# Nanobody mutations against a Saccharothrix acyl carrier protein

Target, acyl carrier protein from Saccharothrix: MSVEIVNAISTVIRELIPEYEGDIDLSSNFEEMGVDSLSRVDLVVALEREFSVTIPDSVLAELTTVGDLVAFVESAETAGSVAR

Starting nanobody, numbered sequentially along the chain: QVQLVESGGGLVQAGGSLRLACIASGRISDDYNMAWFRQAPGKEREFVAAIKLSLNLPYYGESVKGRFTISRDNAKNTVYLQMNRLKPEDTAVYFCAAARKGYLSVYGPENWAFWGQGTQVTVSS

Predicted complex (target, then binder):
Amino acid sequence: MSVEIVNAISTVIRELIPEYEGDIDLSSNFEEMGVDSLSRVDLVVALEREFSVTIPDSVLAELTTVGDLVAFVESAETAGSVAR
Amino acid sequence: QVQLVESGGGLVQAGGSLRLACIASGRISDDYNMAWFRQAPGKEREFVAAIKLSLNLPYYGESVKGRFTISRDNAKNTVYLQMNRLKPEDTAVYFCAAARKGYLSVYGPENWAFWGQGTQVTVSS
């Protein structure tokens, strides 16, 4: 699950910031990678669609690393899961 | 200053469960994040779990995901780590940590300002 979400984030970041050549992992900071506020919105929209989650603006303001976004998506999927 | 006290460590057989508690001496506002790290002999501190209190957002290390649950007591300055299906490789000293929220990653131990004394968890095979 985390690997799938990290890969999706990486794919979108490579498309949005093609000049970024560094590694993308859970500790990666959006600002340091050059993901500005507009690019962050595009990233969030892509993840909302792929993983069927909603990321409110108040939450987005507090998500600064790739790991933050991964954690939110995983938490949202767990909260929406039907117990067996 | 925030003082943190861990409790709940001990000896348990593989497959068993333990629940750790981290009790803060001051009031922990939603401006703080809390975490658990662990350190086995001869190893560096390893990220276990964290919670961003303002978002009630949990984070887990890959090796504990699905087995451990971090949570907060809304009525108290206490953060819990429920550890299920324990394995011998979970044997370590477990440390509670706190920091004011910011832009830093939750994963690095260098990003945390306040630390408890640690509690030993030993999982026998």
């Amino acid at each position: 699950m985390s690997v799938e979400i990290v890969n999706a984030i990486s794919t979108v970041i490579r498309e949005l910031i093609p000049e970024y050549e560094g590694d993308i992992d859970l500790s990666s900071n959006f600002e340091e990678m050059g993901v500005d506020s507009l690019s962050r919105v595009d990233l969030v929209v892509a993840l909302e669609r792929e993983f069927s989650v909603t990321i409110p603006d108040s939450v987005l303001a507090e998500l600064t690393t790739v790991g933050d976004l991964v954690a939110f998506v995983e938490s949202a999927e767990t909260a929406g899961s039907v117990a067996r | 200053q925030v003082q943190l006290v861990e409790s709940g460590g001990g000896l348990v057989q593989a497959g068993g469960s333990l629940r750790l508690a981290c009790i803060a001496s001051g009031r922990i506002s939603d401006d703080y994040n809390m975490a658990w790290f662990r350190q086995a002999p001869g190893k560096e501190r390893e990220f276990v779990a964290a919670i961003k209190l303002s978002l009630n957002l949990p984070y887990y290390g890959e090796s504990v995901k699905g087995r451990f649950t971090i949570s907060r007591d809304n009525a108290k300055n206490t953060v819990y780590l429920q550890m299920n299906r324990l394995k011998p490789e979970d044997t370590a000293v477990y440390f509670c940590a706190a920091a004011r929220k910011g832009y830093l990653s939750v994963y690095g131990p260098e990003n945390w300002a306040f630390w408890g004394q640690g509690t030993q968890v030993t999982v026998s095979s």

All structures and binding effects described here were computed, not measured.

## L57N, K101R, Y103F and Y107N

This candidate scored below the starting design and had no reliable pose. Originally, binder L57 in CDR2 packed on target A71 and F72. In CDR3, K101 formed a salt bridge with target E62, Y103 packed and hydrogen-bonded at target T64, and Y107 lay against target L26 and G67. The two asparagines probably gave up useful nonpolar surface.

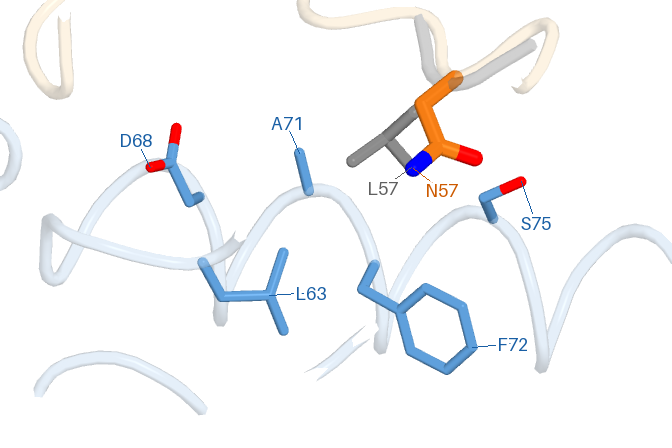
L57N overlaid on the earlier pose near target A71 and F72, with the old side chain gray, the new one orange and target residues blue. Dashes in these pictures mark polar contacts in a single prediction; some don't hold up in repeat predictions, and the text doesn't count them.

## L57Y and G102Q

Predicted binding was reduced, and the complex could not be modelled with confidence. Tyrosine may be too bulky for leucine's place on target A71 and F72, while glutamine added a side chain where CDR3 only grazed target T64.

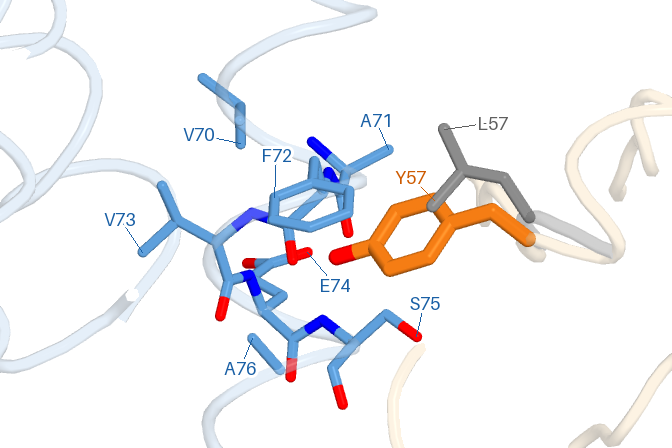
L57Y overlaid on the earlier pose near target A71 and F72.

## Y59R, K101W, Y103R and Y107N

The four mutations underperformed in silico, leaving the pose uncertain. Binder Y59 in CDR2 had hydrogen-bonded to target D68 and packed on D68 and A71. Arginine could in principle pair with that aspartate, but the candidate also lost the charge facing target E62 and two aromatic rings in CDR3.

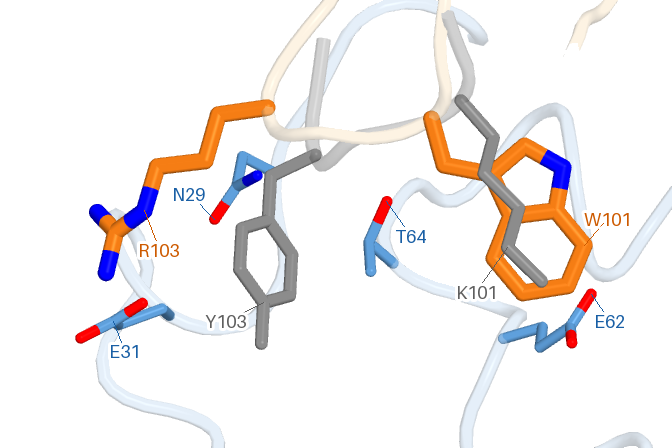
Y103R and K101W overlaid on the earlier pose near target E62 and T64.

## L55F and Y103F

The modelled interaction became weaker, with no dependable pose. Binder L55 in CDR2 had packed on target V59 and E62, where a rigid ring may fit poorly. Y103F removed only a hydroxyl, which makes L55F the likelier cause, although neither was tested alone.

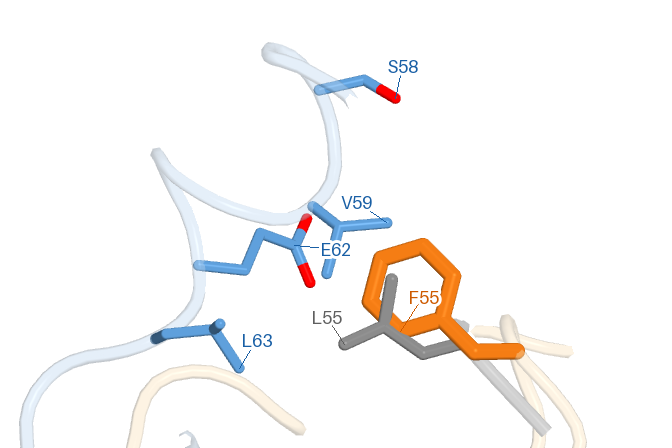
L55F near target V59 and E62.

## S54R, L55H, Y59N and Y107S

This set was expected to reduce affinity, and its placement on the target was unresolved. Binder S54 in CDR2 had hydrogen-bonded to target E62. Any attraction between arginine and that glutamate was perhaps outweighed by putting smaller or more polar side chains at three packing positions.

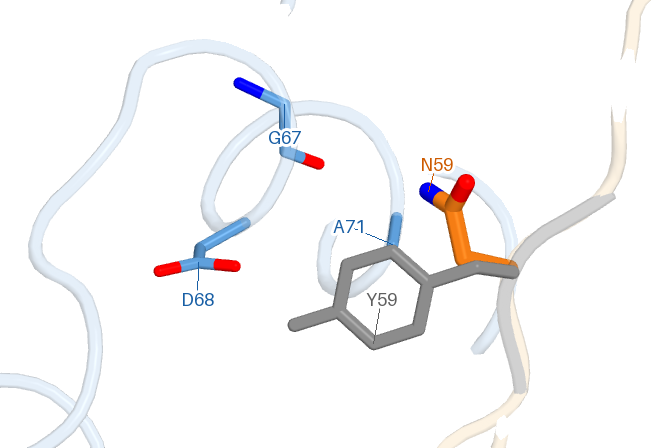
Y59N overlaid on the earlier pose near target G67, D68 and A71.

## L55S, L57F, G102A and S105G

The candidate scored below the starting design, which remained the best design so far. No trustworthy pose emerged. Both CDR2 leucines were replaced, and glycine removed the CDR3 serine side chain that had packed on and hydrogen-bonded to target S27, so several losses may have added up.

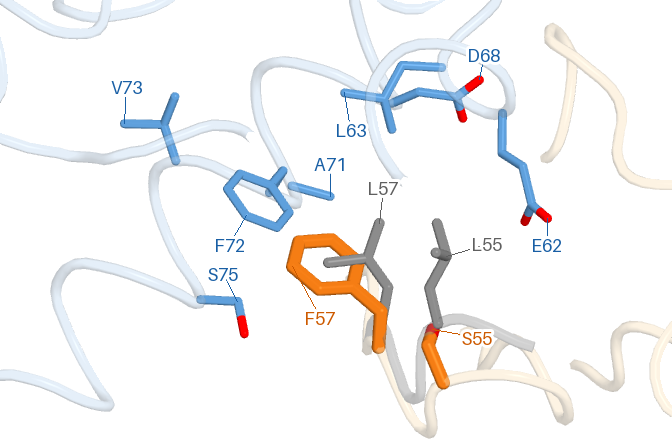
L57F and L55S overlaid on the earlier pose near target E62, A71 and F72.

## S54L and L55I

Predicted binding improved, and both mutations were carried forward. Binder L54 packed on target E62 in place of the serine's hydrogen bond, while I55 kept the contacts with V59 and E62. Binder K52 also gained a hydrogen bond to the E62 backbone. Aliphatic side chains may suit this patch by covering the valine and the glutamate's nonpolar stem.

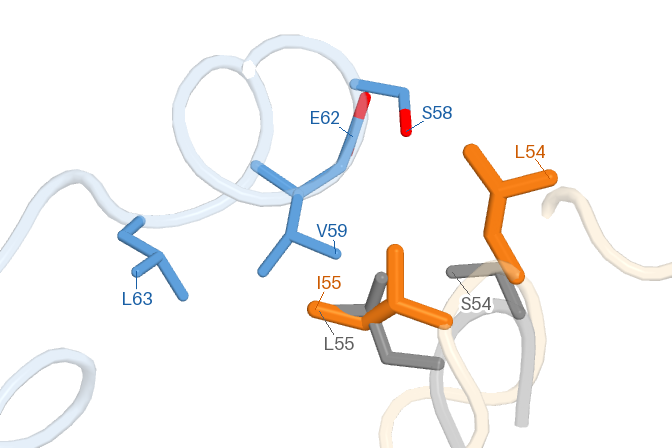
L55I and S54L near target V59 and E62.

## L54S, Y103D, L104N and A113D

Predicted binding was essentially unchanged, and the mutations were not kept. Binder S54 regained its hydrogen bond to target E62. D103 retained the backbone hydrogen bond to target T64 but lost the one to N29 and the packing on T64, while binder S105 lost its hydrogen bond to target S27. Positions 104 and 113 made no stable contact before or after. The result suggested that neither L54 nor the ring at 103 was indispensable.

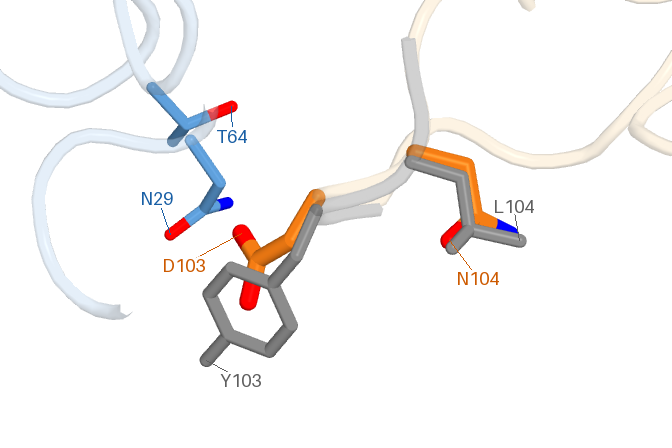
Y103D and L104N near target N29 and T64.

## L57W, P58M, Y59N and Y103N

This combination scored far below the best design so far and yielded no credible pose. It changed three consecutive CDR2 residues facing the target helix that carries D68, A71 and F72. Binder P58 had only brushed target A71 and S75, but its rigid ring may have positioned the neighbours that did the packing.

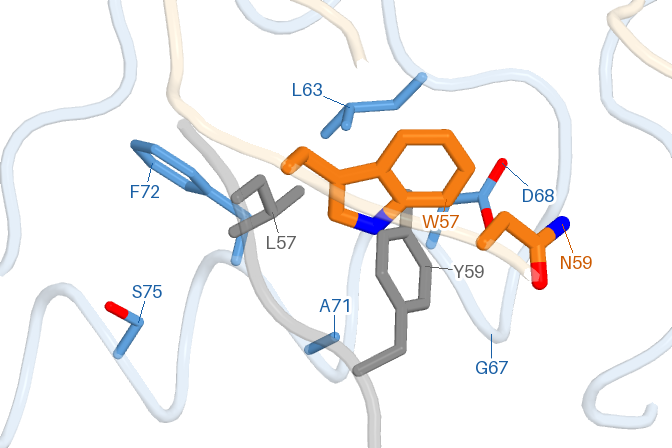
L57W and Y59N near target D68, A71 and F72.

## L54S, P58F, G102H and Y107K

The modelled interaction was much weaker, and the pose was indeterminate. L54S had already appeared in a neutral candidate, which pointed to the other mutations. Replacing proline and glycine could have reshaped both loops, and lysine put a charge where binder Y107 had covered target L26 and G67.

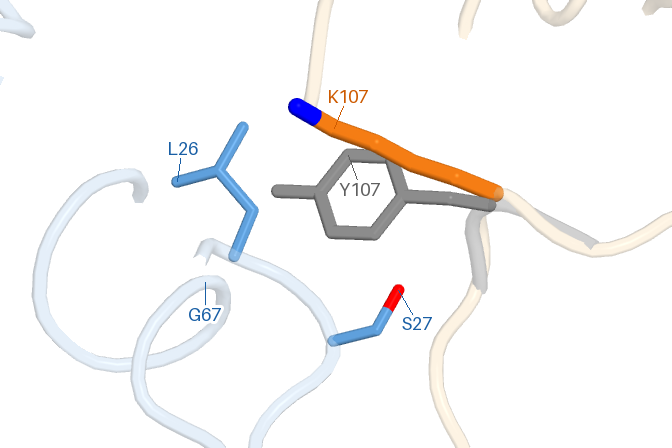
Y107K overlaid on the earlier pose near target L26 and G67.

## Y59P and G102S

The pair was expected to reduce affinity sharply, and no reliable complex was obtained. Proline could not offer the tyrosine's hydrogen bond to target D68, had less reach toward A71 and may have distorted the binder's strand. Serine may also have restricted CDR3 beside target T64.

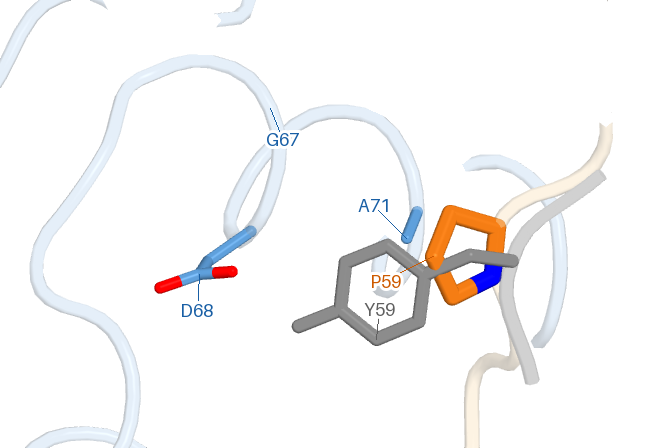
Y59P overlaid on the earlier pose near target D68 and A71.

## P58R and S105F

These mutations underperformed by a wide margin in silico. Binder R58 barely reached target A71, and F105 packed on target L26 and S27 without the serine's hydrogen bond. Binder Y103 gained packing on target N29 and T65 and a hydrogen bond to the S27 backbone, but lost its backbone bond to N29. Target E62 lost both its salt bridge with binder K101 and its backbone hydrogen bond with binder K52. The added packing apparently did not compensate for these polar losses.

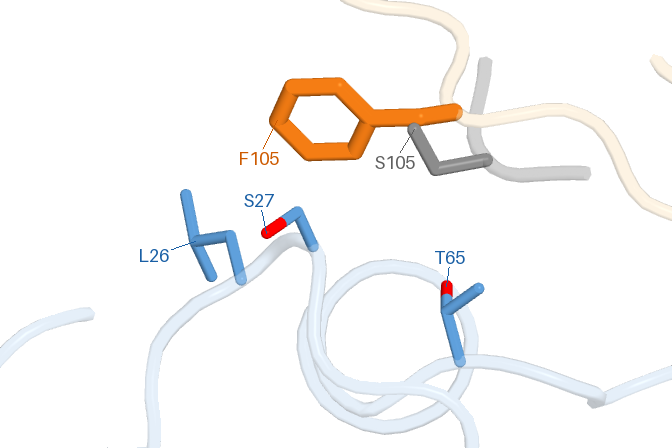
S105F near target L26 and S27.

## I55S, P58A, S105A and Y107K

Predicted binding was greatly reduced, with no well-defined pose. Serine offered little to cover target V59, alanine at 105 could not repeat the side-chain hydrogen bond to target S27, and lysine again replaced the ring on target L26. P58A may also have loosened CDR2.

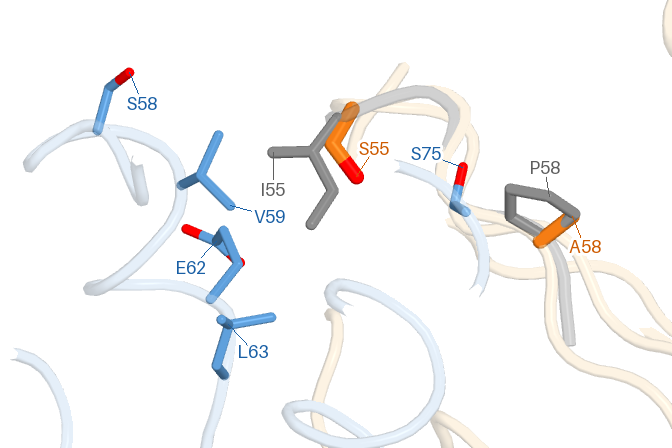
I55S and P58A overlaid on the earlier pose near target V59, E62 and S75.

## A99R, Y103P, L104N and G108D

This candidate outperformed the best design so far in silico, and all four CDR3 mutations were retained. Binder P103 kept the packing and backbone hydrogen bond at target T64, though not the bond to N29. Positions 99, 104 and 108 had no persistent target contact in either form. The contacts did not explain the gain, although proline may have stiffened the loop in a suitable shape.

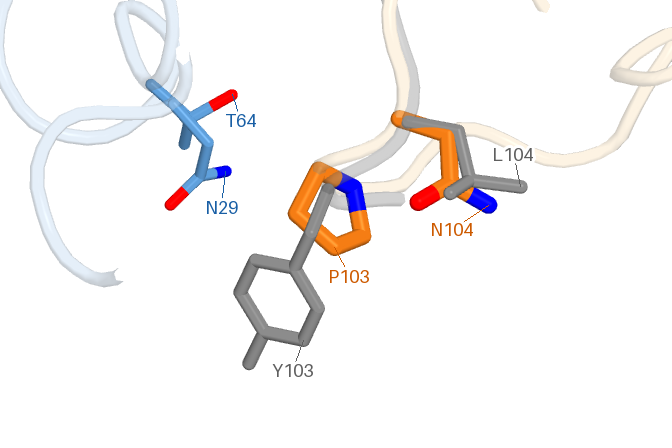
Y103P and L104N near target N29 and T64.

## Y59M and S105N

The modelled interaction grew stronger, and the pair was carried forward. Binder M59 gave up the hydrogen bond to target D68 but packed on G67 as well as D68 and A71. Binder N105 packed on target S27 without a hydrogen bond. Binder Y107 gained packing on S27, while P103 lost its packing on target T64. Flexible methionine may fit the helix surface more closely, though its contribution was not isolated.

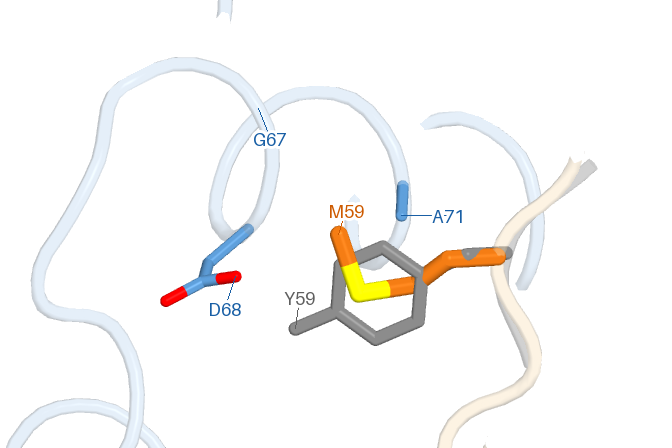
Y59M near target G67, D68 and A71.

## K52Q and L57T

The candidate scored well below the best design so far and lacked a convincing pose. Binder K52 in CDR2 had packed on target D68, formed a salt bridge with it and hydrogen-bonded to the target E62 backbone. Neutral glutamine could not keep the salt bridge, and threonine offered less nonpolar surface to target A71 and F72.

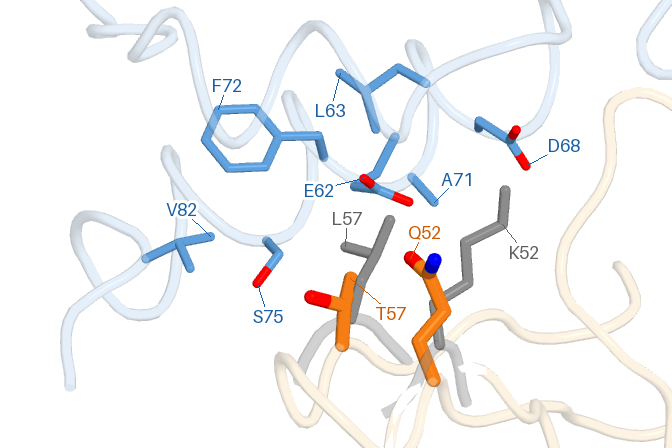
K52Q and L57T overlaid on the earlier pose near target E62, D68, A71 and F72.

## L54I, P58R, K101G and G102D

A large drop in affinity was predicted, and the pose remained uncertain. K101G removed the packing and salt bridge at target E62, while G102D introduced a negative charge nearby, plausibly turning attraction into repulsion. Changes at binder L54, which packed on E62, and P58, which grazed target A71, may have contributed.

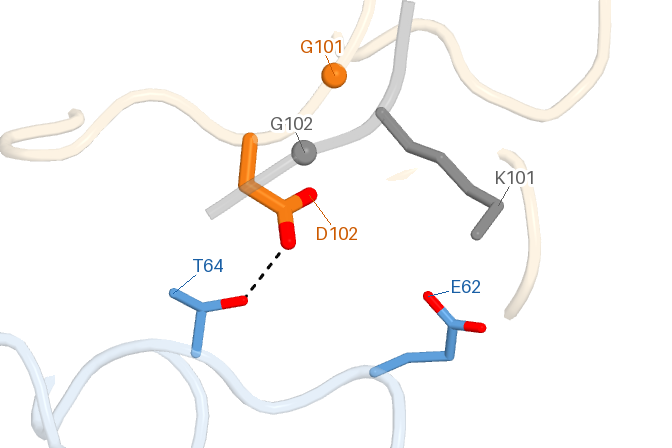
G102D and K101G overlaid on the earlier pose near target E62 and T64.

## Final design and target preferences

The best design overall carried S54L, L55I, Y59M, A99R, Y103P, L104N, S105N and G108D. It scored far above the start and had a confidently predicted interface.

Final sequence: QVQLVESGGGLVQAGGSLRLACIASGRISDDYNMAWFRQAPGKEREFVAAIKLLINLPMYGESVKGRFTISRDNAKNTVYLQMNRLKPEDTAVYFCAARRKGPNNVYDPENWAFWGQGTQVTVSS

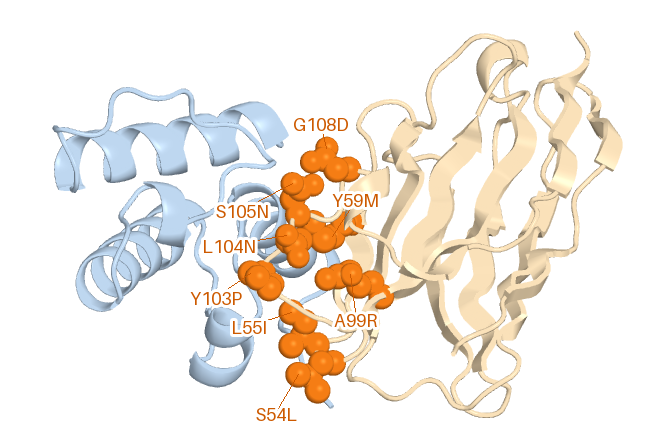
The final complex, with the target pale blue, the binder pale orange and side chains that differ from the start as orange spheres.

The predictions favor positive charges facing the target's acidic residues: binder K52 at D68, K101 at E62 and framework K65 at E74. Between them, they favor medium-sized nonpolar side chains, with binder L54 and I55 on the target's V59 and E62 patch, L57 on A71 and F72, and M59 on G67, D68 and A71. In CDR3, they favor Y107 over target L26, S27 and G67, and a small polar residue at 105 against S27. Binder position 103 accepted varied side chains, and its backbone bonded to target N29 and T64 in the final design.

The predictions argue against removing the charge at binder 52 or 101, putting aromatic or polar residues at 55 or 57, and replacing P58, G102 or Y107. Each of these changes was tested only alongside others, so the individual penalties remain inferences.